# Fitting a nanobody to a DUF6916 family protein

A proline sits at the center of this binding site, on a strand of a DUF6916 family protein from Tateyamaria. Its ring offers a small nonpolar surface, while its backbone can accept a hydrogen bond.

Target, possibly one domain of the protein: MSDILKLTSDLFEPHVGADLIVHLDDGAPFPITLTKVTGAGNPVSEDEKSGGAAHTAFVLDLKGPVEPVLPSLTFPVSAENIPPTPVFISAHAQDEGGTYYSIVIS

Starting nanobody: QVQLVESGGGLVQSGDSLRLSCTASGRLSSLLVVGWYRQAPGKRRELVADILSDGGTIYADSVKGRFTISRDNTKDTVYLQMNSLKPEDTAVYYCNAYSREEGQNYWGKGTQVTVSS

The predicted pose of the binder on its target:
Amino acid sequence: MSDILKLTSDLFEPHVGADLIVHLDDGAPFPITLTKVTGAGNPVSEDEKSGGAAHTAFVLDLKGPVEPVLPSLTFPVSAENIPPTPVFISAHAQDEGGTYYSIVIS
Amino acid sequence: QVQLVESGGGLVQSGDSLRLSCTASGRLSSLLVVGWYRQAPGKRRELVADILSDGGTIYADSVKGRFTISRDNTKDTVYLQMNSLKPEDTAVYYCNAYSREEGQNYWGKGTQVTVSS
């Protein structure tokens, strides 16, 4: 089994206010601003033997240009110290200031 | 409109080093993301390395520790130092730049790197 980067909220917190890079089908970078990380916390009260491995889901809120709008699909996303990693990106709102996306990581 | 010209490709042996250069026709410092991508026959074009306007770098896992991206804004040039080359690094290497002002990517024509075993 190959090593897989485990995505944690601590990896993303330093990038709040900066762009994450979404990689399109032809590899091209599409910068989109990380605006908020929500839901980071210390999880679960269960002991080790009942499947109580601690994990915490979190949400990334992102803002991109009004156009183009990314379809709600899985894209590789990268940032400094985060190699390109496939994540599902959902467009969920749009106004004259931009298109808003979320990434839920569990 | 930005034009990007790559150079430095060639045929080398496994374990060798090469240095690629990409020179921009406009000011490199005005570009949000500049980087290197590669495409091997029958594969999709993939990230090799990006360098951001603040100097932050992003590498594909397959090249991390072997390749180094850098930029020289006084020469409007970005470099890719490729060490410990492997046959699986064989590809056409493209320079890319993203302009925030224009909201678009620019691509060079590519330079071939071939690594023989």

Numbering runs sequentially along each chain, without an antibody scheme. Every structure here is predicted, and every verdict on binding is computed from those structures rather than measured.

That proline is target P29, surrounded by the binder's V33, Y37, N96 and N105. Each round makes substitutions in the incumbent, the best design so far, and is judged against it.

## Round 1: Y98L and N105Y

Problem: In CDR3, Y98 rests on target P31, while N105 touches target A28 and P29 and hydrogen bonds to the P29 backbone. What do leucine and tyrosine do here?

Solution: The variant ranks far lower, with no reliable pose. Losing the ring or the hydrogen-bonding amide could be responsible.

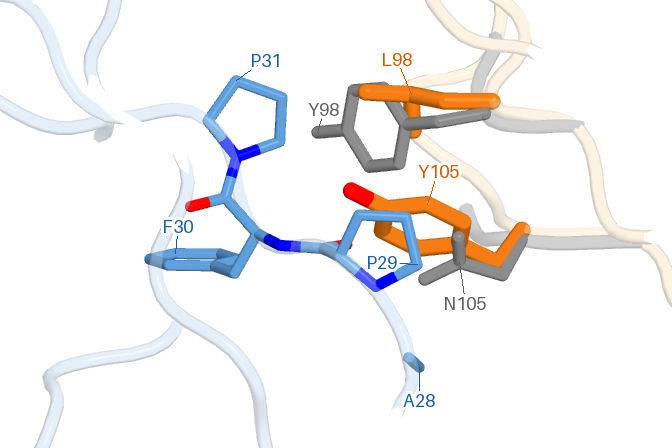
Y98L and N105Y overlaid on the earlier pose near A28, P29 and P31, with old side chains gray, new ones orange and target residues blue. In every panel, a dashed line is a polar contact in that particular model; some don't hold up in repeat predictions, and the text doesn't count them.

## Round 2: Y98F

Problem: Does the binder's Y98 need its hydroxyl when it lies against target P31?

Solution: The modelled interaction gets weaker. F98 touches target F30 and P31, and binder V33 reaches P31. However, binder R45 loses its hydrogen bond to the target D26 backbone, and L47 and N105 slip off target P84 and P29, respectively. The hydroxyl may help seat the whole nanobody.

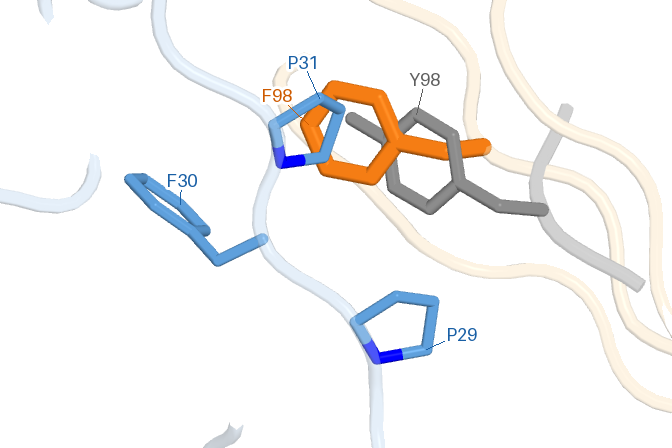
Y98F beside target P29, F30 and P31.

## Round 3: T57Q and Y98R

Problem: T57 in CDR2 grazes target E80 and N81, and Y98 covers target P31. How do glutamine and arginine fare?

Solution: The pair is computed to be very unfavorable, leaving the pose uncertain. Arginine may cover proline poorly, though its effect is not isolated.

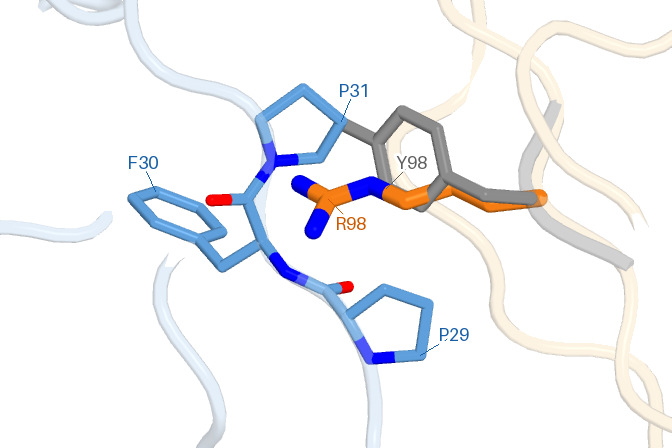
Y98R overlaid on the earlier pose near target P29, F30 and P31.

## Round 4: L32W

Problem: L32 in CDR1 also leans on target P31. What happens with tryptophan?

Solution: The design ranks lower. W32 makes no lasting target contact, perhaps because its double ring cannot fit where leucine sits.

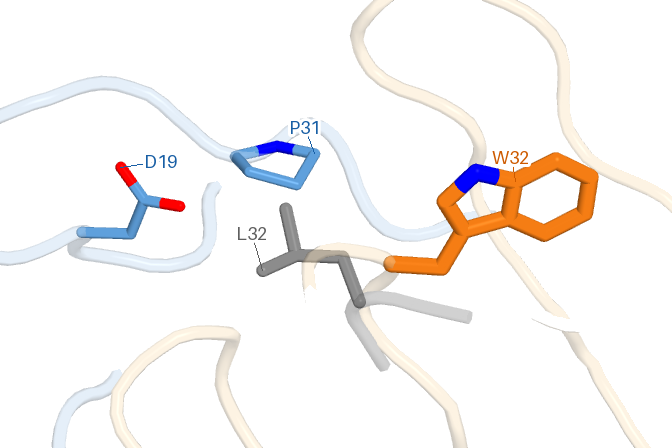
L32W with target D19 and P31.

## Round 5: G56L and Y98E

Problem: G56 in CDR2 brushes target E80, and Y98 meets target P31. Do leucine and glutamate suit these spots?

Solution: Predicted binding weakens sharply, and no dependable pose emerges. A carboxylate is an unlikely partner for proline, but leucine may share the blame.

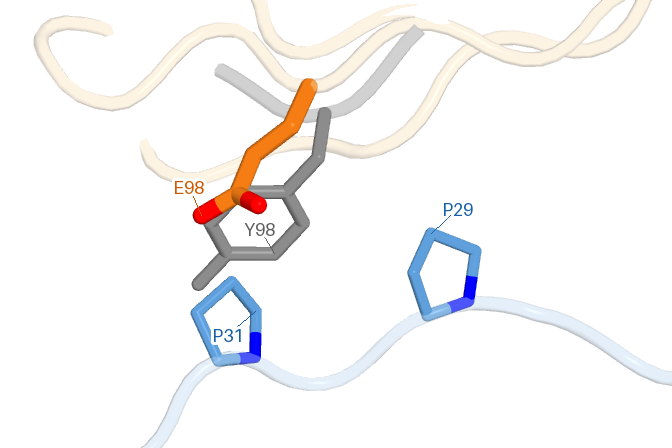
Y98E overlaid on the earlier pose near target P29 and P31.

## Round 6: T57H and N105M

Problem: Binder T57 skims target E80 and N81, while N105 hydrogen bonds to the target P29 backbone. What about histidine and methionine?

Solution: This variant ranks far lower and cannot be placed confidently. Methionine lacks the amide's hydrogen bond donor, one possible cause.

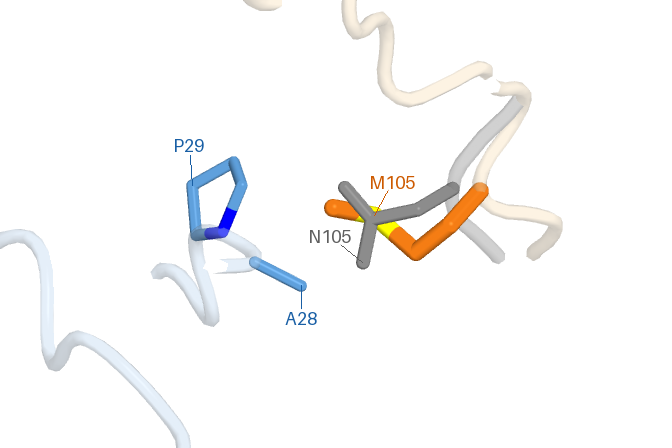
N105M overlaid on the earlier pose near target A28 and P29.

## Round 7: N96W

Problem: N96 in CDR3 sits against target P29. Can tryptophan take its place?

Solution: The substitution is computed to be strongly unfavorable, with no trustworthy pose. Aromatic rings often stack on proline, but this central position probably lacks room for tryptophan.

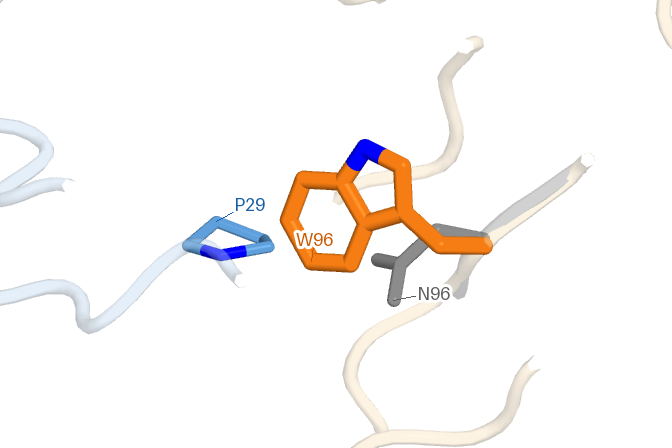
N96W overlaid on the earlier pose near target P29.

## Round 8: D50F and L52M

Problem: In CDR2, D50 lightly touches target I21, H23 and P29, and L52 contacts target I21. How do phenylalanine and methionine compare?

Solution: The modelled interaction gets much weaker and the pose becomes unreliable. Phenylalanine may crowd the target's strands, although neither substitution is tested alone.

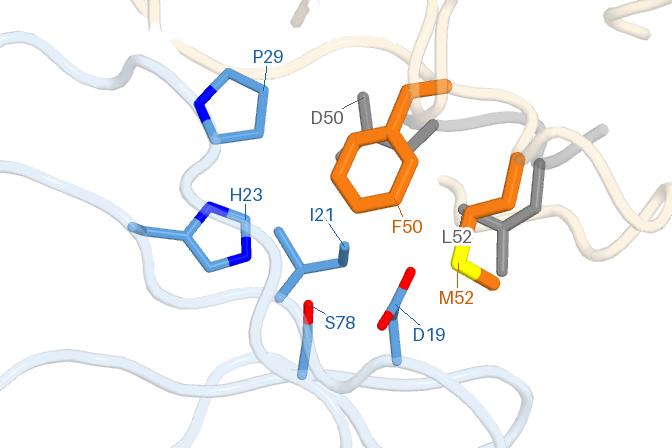
D50F and L52M near target I21, H23 and P29.

## Round 9: T57Y

Problem: Binder T57 only just reaches target E80 and N81. What does tyrosine change?

Solution: The design ranks lower. Y57 makes the same glancing contacts, so they do not explain the drop.

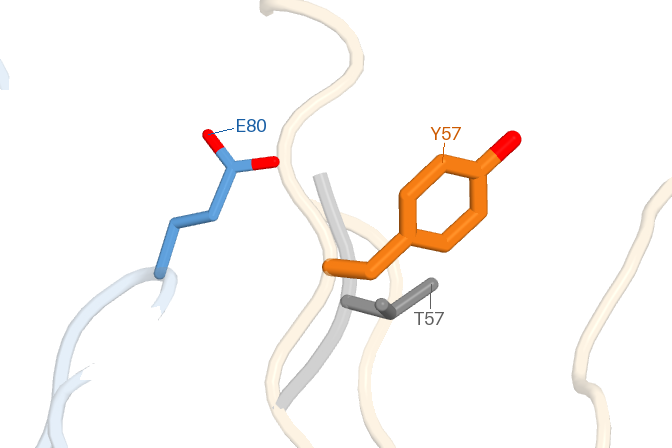
T57Y beside target E80.

## Round 10: T57L and I58K

Problem: Next to T57, which grazes target E80 and N81, the binder's I58 nestles against target S78 and A79. How do leucine and lysine do?

Solution: The ranking falls steeply, and the pose is unresolved. Partly burying lysine's charge could be costly, but T57L may contribute too.

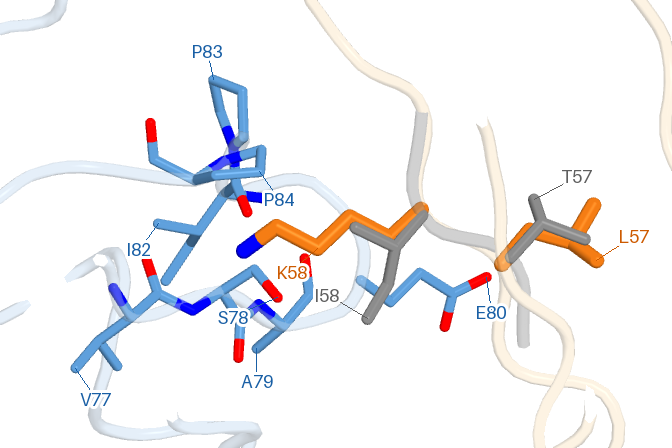
T57L and I58K overlaid on the earlier pose near target S78, A79 and E80.

## Round 11: G56R

Problem: With no side chain, binder G56 makes only slight contact with target E80. What does arginine bring?

Solution: The modelled interaction gets stronger, and G56R joins the incumbent. R56 lies along target E80 and hydrogen bonds to the target D19 backbone, although binder L52 loses target I21. A long polar side chain probably suits this acidic edge.

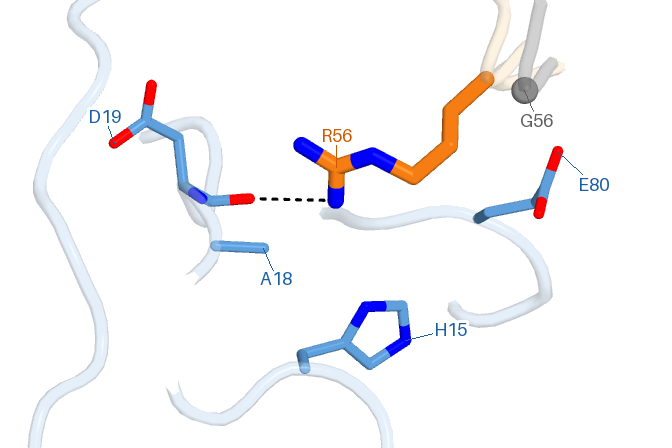
G56R with target A18, D19 and E80.

## Round 12: G103Q

Problem: G103 in CDR3 has no consistent target contact. Does glutamine make a difference?

Solution: The ranking is essentially unchanged, so the incumbent stays. Q103 reaches target P65, a contact apparently worth little by itself.

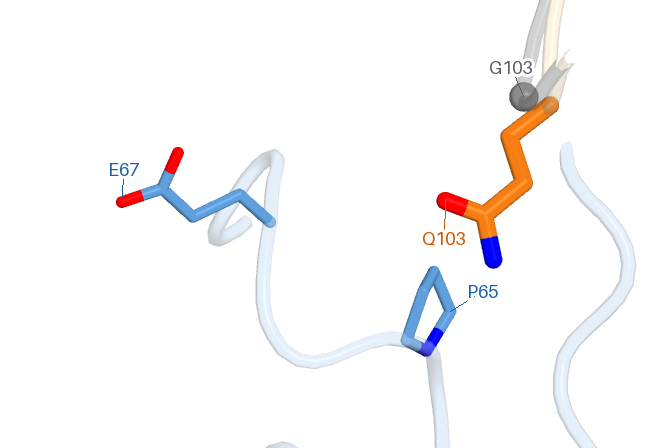
G103Q near target P65 and E67.

## Round 13: D54S

Problem: D54 in CDR2 makes no stable contact with the target either. What follows from serine?

Solution: The variant ranks far lower. S54 also stays clear of the target, yet binder Y37 loses target H23, and the binder's T57 backbone loses a hydrogen bond to target E80. Aspartate may hold CDR2 in shape.

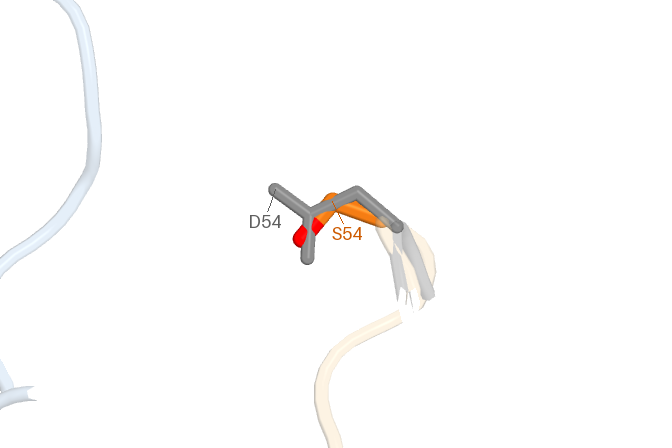
D54S, with no target residue close enough to draw.

## Round 14: R56Y and I58F

Problem: Binder R56 contacts target E80 and the D19 backbone, while I58 now touches target I21, S78 and A79. How do aromatic replacements fare?

Solution: Together they are computed to be highly unfavorable, with no convincing pose. Either ring might crowd this edge.

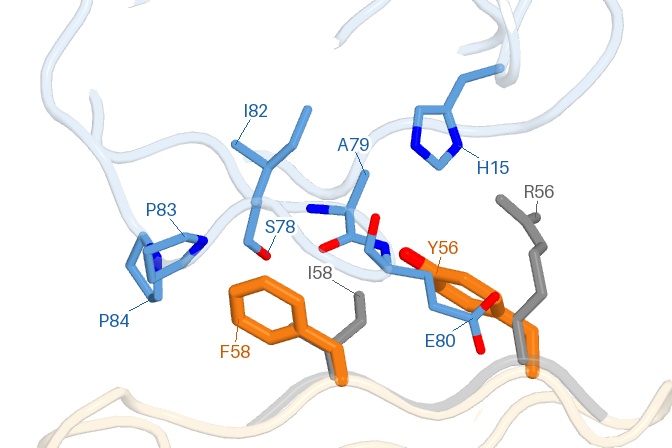
R56Y and I58F overlaid on the earlier pose near target S78, A79 and E80.

## Round 15: R56L and Y59H

Problem: Binder R56 spans target D19 and E80, and Y59 brushes target P83 and P84. What happens with leucine and histidine?

Solution: The modelled interaction gets far weaker, and the placement is uncertain. Leucine offers the acidic edge no polar group, though Y59H could also matter.

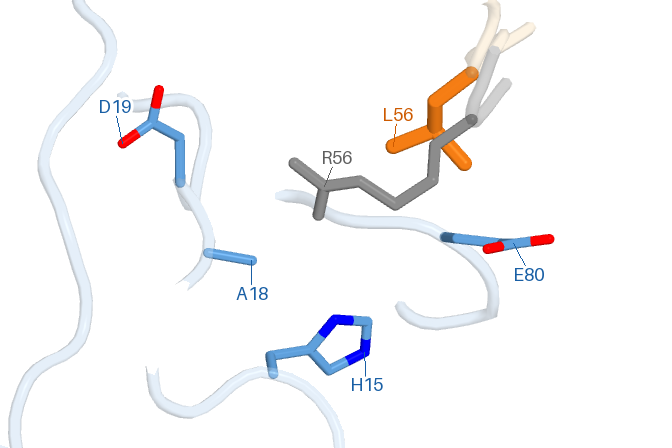
R56L near target A18, D19 and E80.

## Round 16: L31F and G103Q

Problem: Neither L31 in CDR1 nor G103 in CDR3 holds a contact with the target. What do phenylalanine and glutamine do together?

Solution: The design ranks higher, and both substitutions carry forward. Q103 touches target P65 and now hydrogen bonds to the target E67 backbone, while F31 stays off the target. Since G103Q alone is neutral, F31 may help indirectly by positioning the loops.

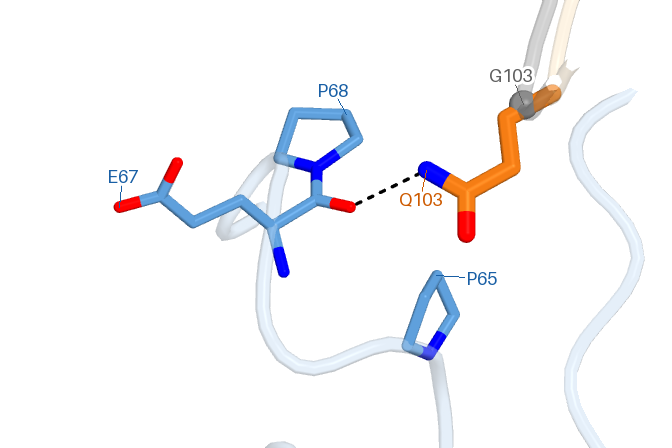
G103Q with target P65, E67 and P68.

## Round 17: I58L and Y98F

Problem: Binder I58 contacts target I21, S78 and A79, and Y98 contacts target P31. How do their close relatives compare?

Solution: The pair ranks far lower, without a credible pose. Y98F is already unfavorable alone in an earlier design, and the steeper fall hints that isoleucine's shape matters too.

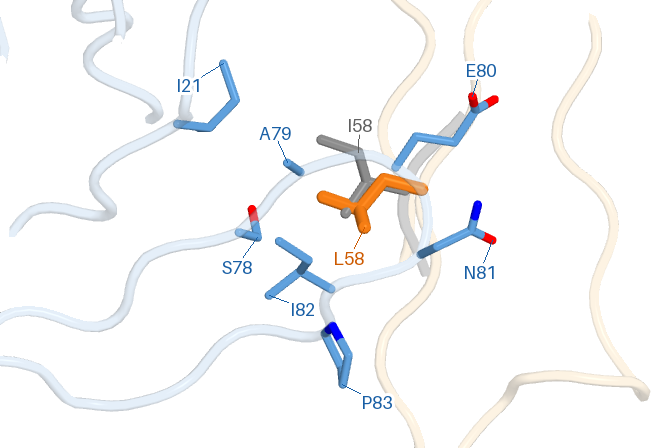
I58L overlaid on the earlier pose near target I21, S78 and A79.

## Round 18: L32Y and V33I

Problem: In CDR1, L32 touches target P31 and V33 touches target P29. What do tyrosine and isoleucine change?

Solution: The pair is computed to be favorable and enters the incumbent. Y32 keeps target P31 while touching and hydrogen bonding to target D19, and I33 spans both prolines. Binder W107 gains target G27, though I58 loses target I21 and the T57 backbone bond to target E80 disappears. Tyrosine may fit, and reach the aspartate, where tryptophan cannot, but the credit cannot be divided between the substitutions.

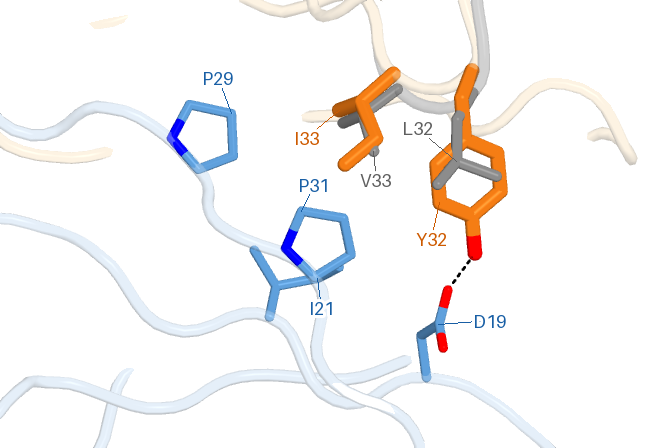
L32Y and V33I with target D19, P29 and P31.

## Round 19: R56N

Problem: In this incumbent, binder R56 lies against target E80 without its earlier hydrogen bond. How does asparagine compare?

Solution: The modelled interaction holds about level, and R56 stays. N56 keeps the contact and hydrogen bonds to target E80, suggesting that positive charge is optional here.

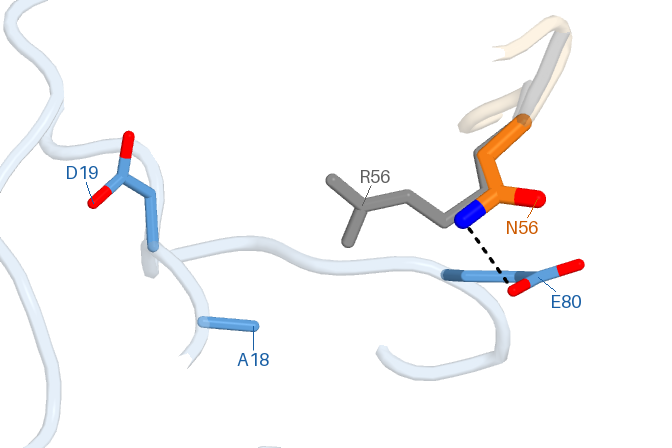
R56N near target A18, D19 and E80.

## What this target wants

The best design comes from round 18. It carries L31F, L32Y, V33I, G56R and G103Q, ranks far higher than the start, and has a confidently predicted interface.

Final nanobody: QVQLVESGGGLVQSGDSLRLSCTASGRLSSFYIVGWYRQAPGKRRELVADILSDGRTIYADSVKGRFTISRDNTKDTVYLQMNSLKPEDTAVYYCNAYSREEQQNYWGKGTQVTVSS

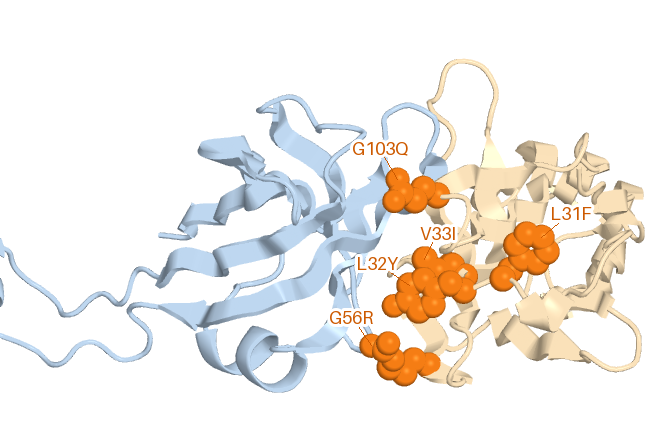
The final complex, with the target pale blue, the binder pale orange and side chains that differ from the start as orange spheres.

The predictions favor close cover of target P29 and P31: aliphatic I33, aromatic Y37, tyrosine specifically at 98, and compact asparagines at 96 and 105, the latter bonding to the P29 backbone. The binder's framework extends this surface, with R45 bonding to the target D26 backbone, W107 over target G27 and A28, L47 against target H23 and P84, and D61 against target P83. Binder I58 supplies a branched side chain for target S78 and A79.

Around the rim, the predictions favor polar partners. Target D19 takes a hydrogen bond from binder Y32 and a salt bridge from binder R100. Target E80 accepts arginine or asparagine at binder position 56, and the target E67 backbone pairs with binder Q103, in the company of F31.

They disfavor tryptophan at binder positions 32 and 96, tyrosine at 57, and serine in place of D54, even though D54 has no lasting target contact. Every variant replacing Y98, N105 or I58 also ranks lower, mostly in paired substitutions, so these residues are best kept.